Reshaping a minibinder for bacteriohemerythrin

A phenylalanine sits on a helix of Heliorestis bacteriohemerythrin, just past a short loop, with oily side chains on one side of it and charged ones on the other. That patch was the site for a 63-residue, three-helix minibinder, which a script altered one swap at a time. Each new design was compared with the parent, meaning the best design so far. Every structure and every effect here came from computer prediction, and none was measured.

The target sequence: MKEAHLDMLWWTDELASGLDFIDSQHKELFTRVNEVFSAVDINDPAKIGSTFEYLITYVIEHFGDEESYMILYMYDKFPEHRESHNYFVLKVSDLYRRFMTEDISEEVRKELVTELQLLLVEWLVNHIHNYDKKLALAIREKNSD

The starting binder: MNLRAFGAKISAAYDESSPEEFDELLKELYDIVEKHIKNGGSEDELIDDLYEKLEEFMKELEQ

Folding the sequences together gives this model.
Amino acid sequence: MKEAHLDMLWWTDELASGLDFIDSQHKELFTRVNEVFSAVDINDPAKIGSTFEYLITYVIEHFGDEESYMILYMYDKFPEHRESHNYFVLKVSDLYRRFMTEDISEEVRKELVTELQLLLVEWLVNHIHNYDKKLALAIREKNSD
Amino acid sequence: MNLRAFGAKISAAYDESSPEEFDELLKELYDIVEKHIKNGGSEDELIDDLYEKLEEFMKELEQ
């Protein structure tokens, strides 16, 4: 059985929102996530630091772009969508801090790896399906008038 | 002003205000968007108007 193993995040066409700028950013986000996974797998502190920082910076910018479009299109679910973004940023930042703590036990490290997988794979994919596709649909409907 | 800078300012406003203050800001921003749709203004003008409102909001928070 696998022990504290990170499965890579794979893009599939069923994740497509129908808006090119969103889909391009999601594909780049998946690349950033997989770079974090690679750094954690080899347990390289410098690489963990740089890949986490790049991921966090990228995701804040990506979420900001989505929030700007929500304003431009008067999206009626802005508060719920923004809260989902805030949750992710807080959780990934907390995981980064805990990964960079010195002298963590192997047991704690395995728990952190499990939390990372749940956040960066399962939660993120669910966010795309449950939030971003609804935003994309709302934008497409307003554009069709 | 560009969309990326606008998004960063929205995020800052959300973080620095109460839910009630932010809800009022959002209502004001949506009113600006609705008026621009009715008047047929350019997207660049809309973004500038939204940013101006947002800067006013942020300045009031510093008071």
């Amino acid at each position: 059985m696998k022990e504290a193993h990170l499965d890579m995040l794979w893009w599939t066409d069923e994740l497509a929102s129908g808006l090119d700028f969103i889909d391009s950013q999601h594909k780049e986000l998946f690349t950033r996530v997989n770079e974090v996974f690679s750094a954690v797998d080899i347990n390289d502190p410098a690489k963990i630091g740089s890949t986490f920082e790049y991921l966090i910076t990228y995701v804040i910018e990506h979420f900001g772009d989505e929030e700007s479009y929500m304003i431009l299109y008067m999206y009626d679910k802005f508060p719920e969508h923004r809260e989902s973004h805030n949750y992710f940023v807080l959780k990934v930042s907390d995981l980064y801090r805990r990964f960079m703590t010195e002298d963590i036990s192997e047991e704690v490290r395995k728990e952190l790896v499990t939390e990372l997988q749940l956040l960066l794979v399962e939660w993120l994919v669910n966010h795309i399906h449950n939030y971003d596709k609804k935003l994309a649909l709302a934008i497409r409907e307003k554009n069709s008038d | 002003m560009n969309l990326r800078a606008f998004g960063a300012k929205i995020s800052a406003a959300y973080d620095e205000s109460s839910p009630e203050e932010f809800d009022e800001l959002l209502k004001e921003l949506y009113d600006i968007v609705e008026k621009h749709i009715k008047n047929g203004g350019s997207e660049d003008e809309l973004i500038d108007d939204l940013y101006e409102k947002l800067e006013e909001f942020m300045k009031e928070l510093e008071q």

In the starting model, the binder's first helix ran past the target's E61, D65, S68 and R82, making salt bridges and hydrogen bonds as well as nonpolar contacts. Its second helix faced the target's I71, M74, Y75 and F78, and L46 in its third helix reached the target's L72.

The first design carried L26K, in the binder's second helix, and its predicted binding was far weaker than the parent's. The leucine had rested against the target's F78, whereas the lysine version could not be placed on the target with confidence. A charged amine is costly to take out of water, which probably made it a poor substitute beside that ring.

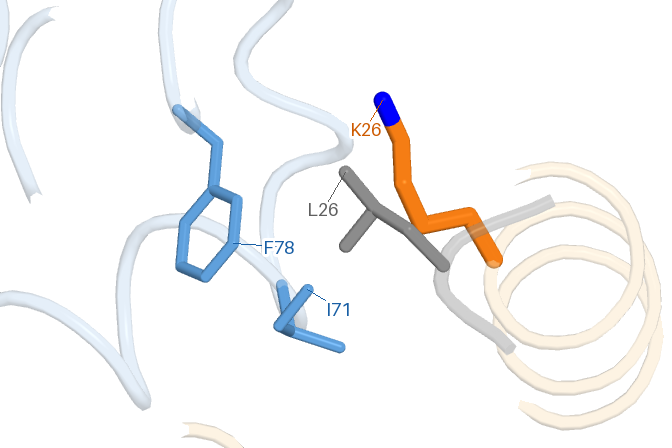
L26K beside the target's I71 and F78, with the old side chain in gray, the new one in orange and target residues in blue. Each close-up shows one of several predicted models, with close polar atoms joined by dashes; some don't hold up in repeat predictions, and the text doesn't count them.

The Y14R variant, changed in the first helix, showed much poorer predicted binding. The tyrosine had lain against the target's R82 and hydrogen bonded to E83. With arginine there was no reliable complex to inspect. It might have paired with E83, but it also removed a ring and brought a positive charge toward R82, either of which could have hurt.

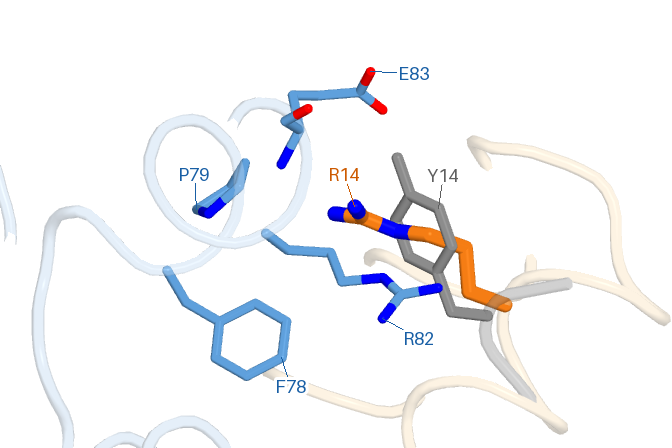
Y14R laid onto the earlier design's pose, with the target's F78, P79, R82 and E83.

For L29H, in the second helix, affinity was estimated to be far below the parent's. Leucine had met the target's I71, one hydrocarbon against another, and the histidine design had no dependable binding arrangement. Histidine's ring nitrogens prefer hydrogen bond partners, which an isoleucine side chain cannot supply.

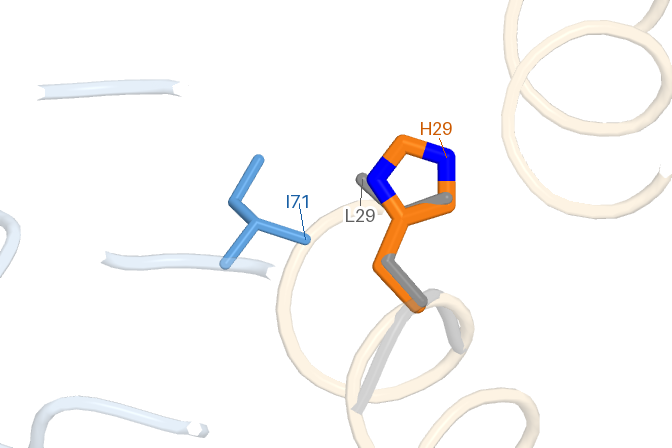
L29H and the target's I71.

Basically, D15E moved predicted binding nowhere. The aspartate in the first helix had formed a salt bridge with the target's R82, and the glutamate formed it too. Arginine is long and flexible, so it could presumably accommodate an acid one carbon longer. The parent kept its aspartate.

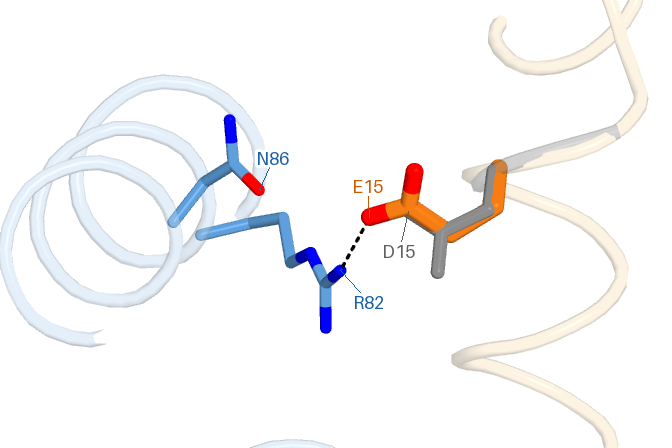
D15E with the target's R82 and N86.

F22I, in the second helix, was expected to weaken the complex greatly. The phenylalanine had touched the target's F78, but the isoleucine made no consistent contact with the target. The binder's Y14 picked up F78, while its Y30 lost touch with the target's Y75. Being hydrophobic was apparently not enough here, as the shorter, branched side chain seemed to lack the ring's reach.

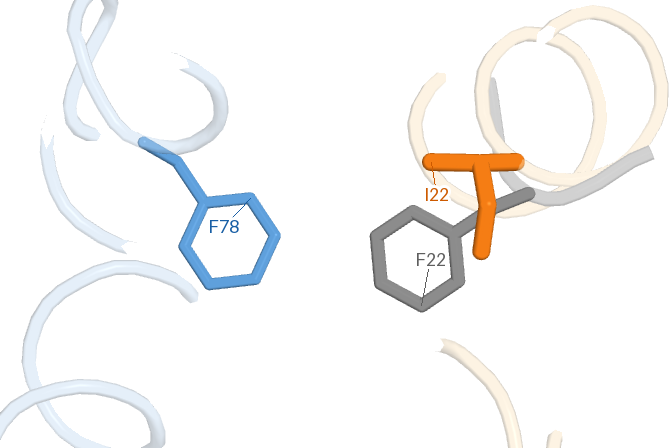
F22I and the target's F78.

With V33Y, predicted binding came out far weaker than for the parent. This second-helix valine had sat against the target's M74, and the tyrosine version found no convincing fit. A likely reason is that a large ring needed more room than the space around the valine offered.

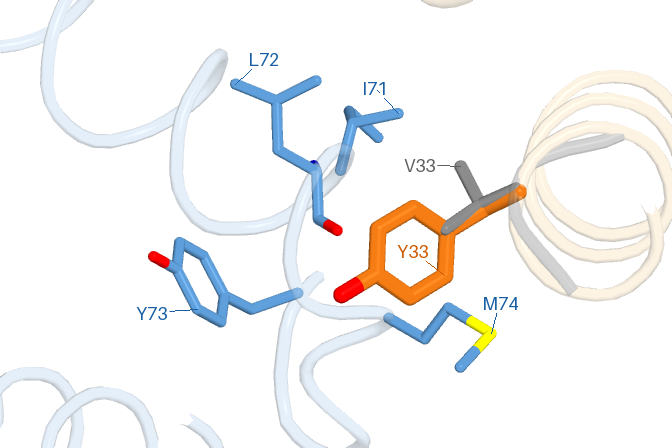
V33Y laid onto the earlier design's pose, with the target's I71, L72, Y73 and M74.

Next came F6S, in the first helix, whose modelled binding was much weaker than the parent's. The phenylalanine had covered the target's S68 and I71. With serine, the binder's position became uncertain. So small and polar a residue probably left a gap, both at the interface and among the binder's own helices.

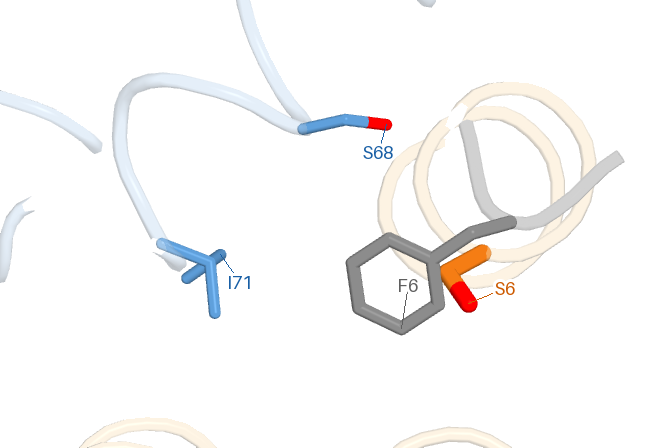
F6S with the target's S68 and I71.

The F6L variant showed better predicted binding. Leucine kept the contact with the target's S68 and gave up the one with I71, which the binder's V33 now reached. Taken together with the serine result, this suggests that position 6 needed hydrophobic bulk, but that a little less than phenylalanine's let the second helix settle against I71. This design became the parent.

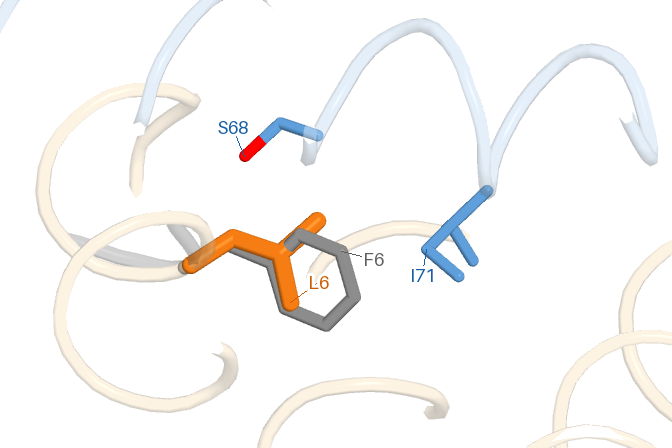
F6L with the target's S68 and I71.

With Y30E added, affinity was estimated to be far lower than the new parent's. From the second helix, the tyrosine had spanned the target's I71, M74 and Y75 and hydrogen bonded to the backbone of Y75. Glutamate held on to M74 alone. The binder's E34 also came against M74, but its V33 lost I71. A narrow, charged side chain seemed unable to replace a broad ring on this largely nonpolar surface.

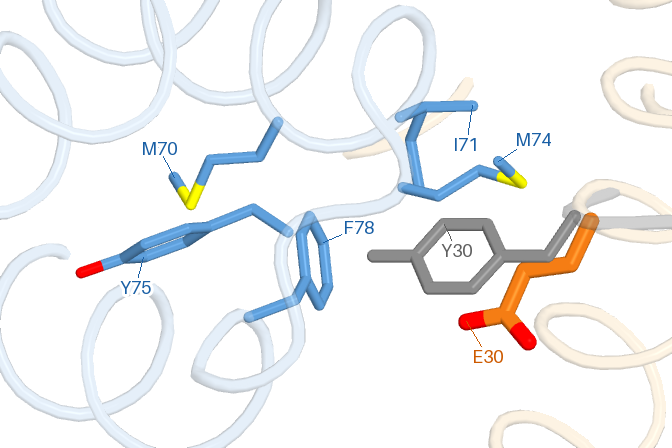
Y30E among the target's M70, I71, M74, Y75 and F78.

Y30F left predicted binding essentially where it was. Phenylalanine kept the ring's contacts with the target's I71, M74 and Y75, and lacked only the hydrogen bond to the Y75 backbone. The ring therefore appeared to do most of the work, perhaps because a hydroxyl must give up bonds to water to make one with the target. Tyrosine stayed in the parent.

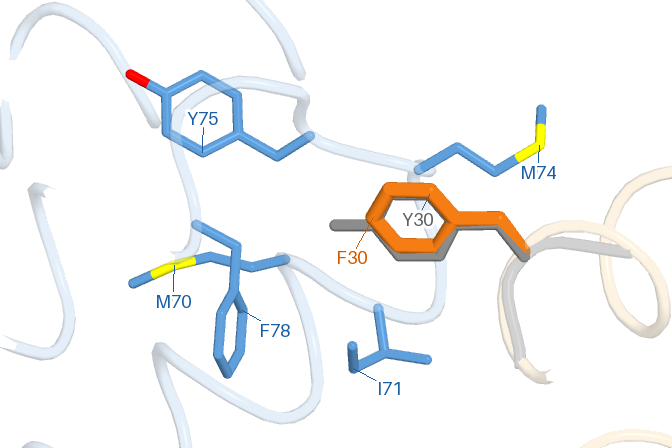
Y30F among the target's M70, I71, M74, Y75 and F78.

The swap G7N, in the first helix, was expected to loosen the complex considerably. The glycine's backbone had hydrogen bonded to the target's S68. Asparagine touched the target's G64 and hydrogen bonded to D65 and S68, but its neighbors in the binder paid for that: L3 lost its backbone bond to S68, R4 no longer lay against D65, and L6 came away from S68. The added side chain probably propped apart two helices that glycine had allowed to sit close.

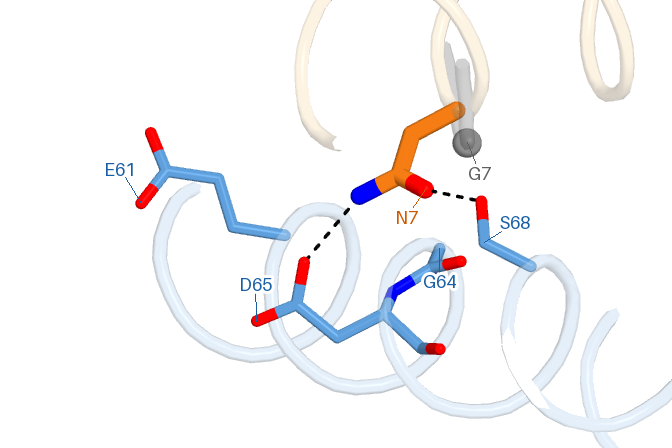
G7N with the target's E61, G64, D65 and S68.

With S11E, one turn along that helix, computed binding fell far short of the parent's. Serine had hydrogen bonded to the target's R82. Glutamate made a salt bridge with it, but also landed near the target's negatively charged E67. Elsewhere, the binder's Y14 gained the target's N86 and its Y30 lost Y75. Repulsion from E67, along with that shift, may have outweighed the new ion pair.

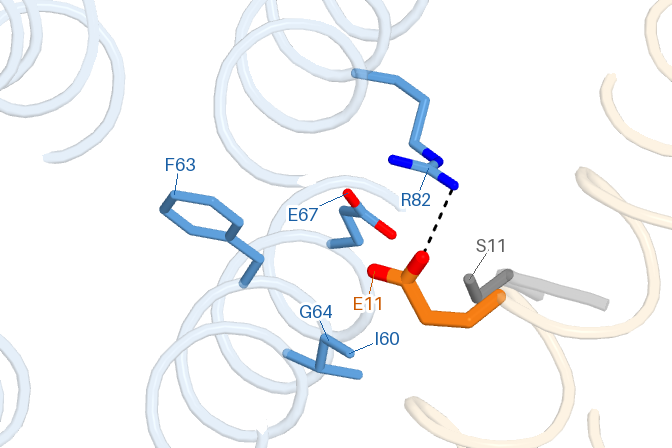
S11E with the target's I60, F63, G64, E67 and R82.

Another design carried Y14W, and its predicted binding was stronger than the parent's. In this parent the tyrosine had rested on the target's R82 alone. Tryptophan spread across F78, P79, R82 and E83, and the binder's I10 gained a contact with the target's E67. The larger ring system seemed well suited to bridging the nonpolar F78 and P79 and the long side chains next to them. The swap was carried forward, giving a parent with both L6 and W14.

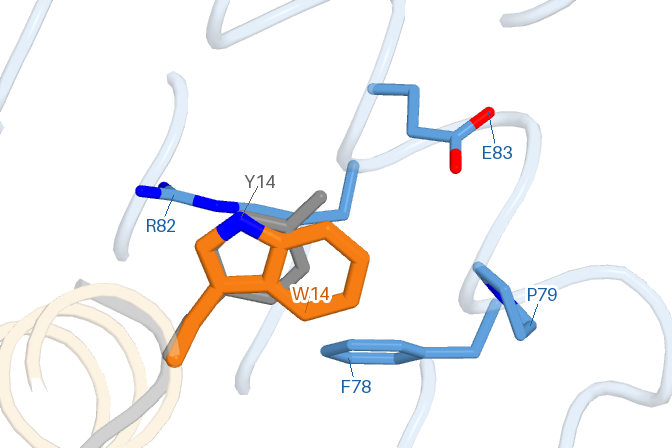
Y14W with the target's F78, P79, R82 and E83.

The E34Q variant showed about the same predicted binding. This second-helix position only grazed the target's M74, whether it held glutamate or glutamine. Removing the charge probably mattered little because the residue was at the rim of the interface, and the swap was not kept.

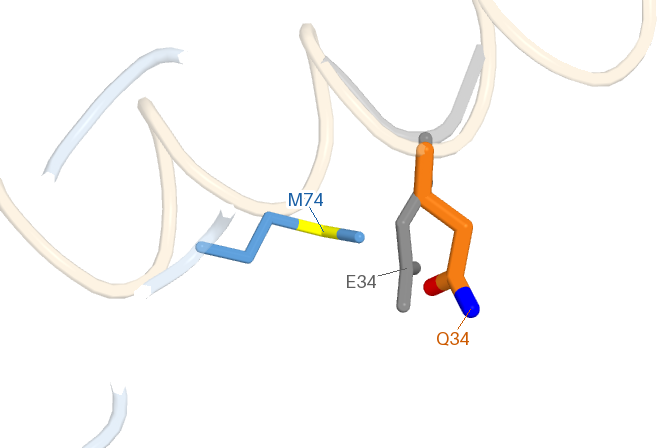
E34Q and the target's M74.

For W14F, the estimated affinity was far below that of the tryptophan parent. Phenylalanine retained the target's R82 but lost F78, P79 and E83. Like the original tyrosine, it offered a single ring, which suggests that tryptophan's advantage lay in the area it covered more than in simply being aromatic.

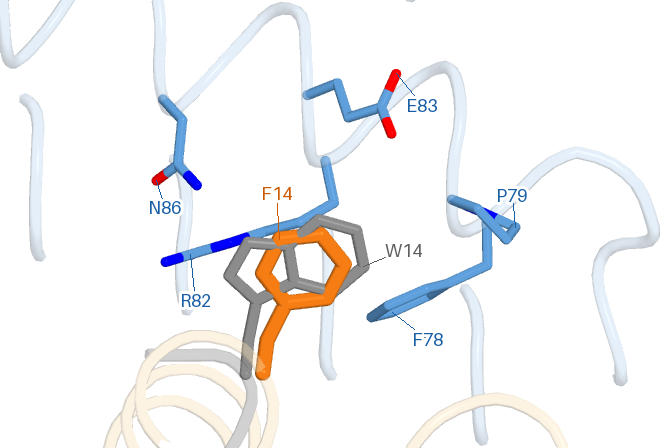
W14F with the target's F78, P79, R82, E83 and N86.

I37L made no real difference to modelled binding. Isoleucine and leucine alike just brushed the target's M74 from the second helix. With so little contact, moving the branch point of a side chain presumably had little to improve or disturb. The parent was unchanged.

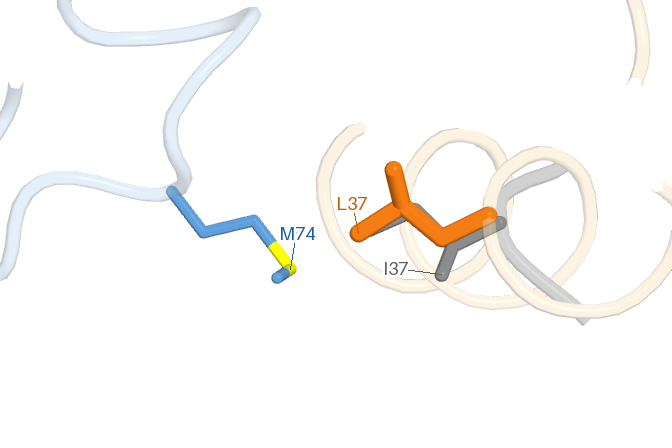
I37L and the target's M74.

V33Y, tried again on the parent with L6 and W14, was expected to weaken the complex severely. By now the valine nestled against the target's I71, L72 and M74, and once more the tyrosine design had no trustworthy placement. The smaller residue at binder position 6 had apparently not made room for a ring here.

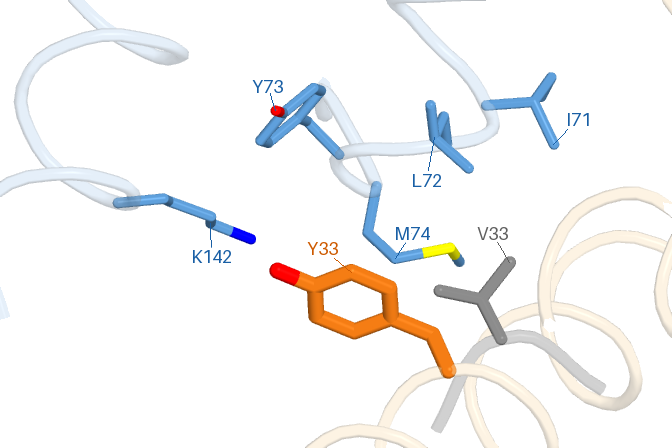
V33Y with the target's I71, L72, Y73, M74 and K142.

With Y30D, predicted binding came out much weaker than for the parent. The swap removed the ring that had lain across the target's I71, M74 and Y75, along with its hydrogen bond, and no well-defined complex emerged. Aspartate is charged like glutamate and shorter still, so it probably covered this surface poorly too. Of the replacements tried here, only the aromatic one had held up.

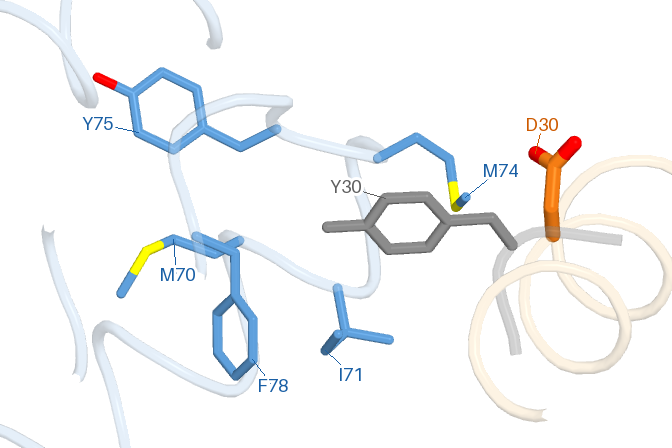
Y30D among the target's M70, I71, M74, Y75 and F78.

The best design overall carried F6L and Y14W. It ranked far above the starting binder in predicted binding, and its interface was modelled with confidence.

Its sequence: MNLRALGAKISAAWDESSPEEFDELLKELYDIVEKHIKNGGSEDELIDDLYEKLEEFMKELEQ

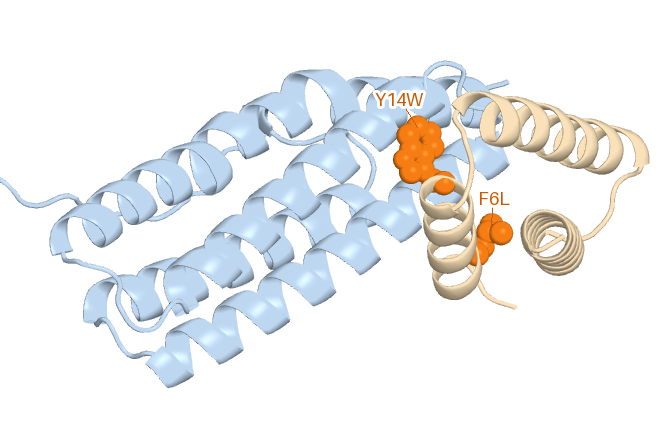
The whole final complex, with the target in pale blue, the binder in pale orange and the side chains that differ from the start as orange spheres.

The predictions favor a binder that covers the target's I71, L72, M74, Y75 and F78 with hydrophobic side chains of well-matched size. That means phenylalanine at binder position 22 and leucine at 26 against F78, leucine at 29 against I71, a compact valine at 33, and an aromatic ring at 30, with or without its hydroxyl. They favor tryptophan at 14, reaching from F78 across to E83, and leucine at 6 over either phenylalanine or serine.

On the polar side, the predictions favor glycine at 7 for a close approach to the target's S68, and a small serine at 11 with either acid at 15 to engage R82. The binder's R4 paired with the target's E61 and D65, and L3, I10, L46 and L50 added contacts, though none of these was varied. Rim positions 34 and 37 tolerated conservative swaps. The changes to avoid are charged or polar residues on the hydrophobic patch, smaller side chains at 14 or 22, extra bulk at 7 or 33, and an acid at 11, where it approaches the target's E67.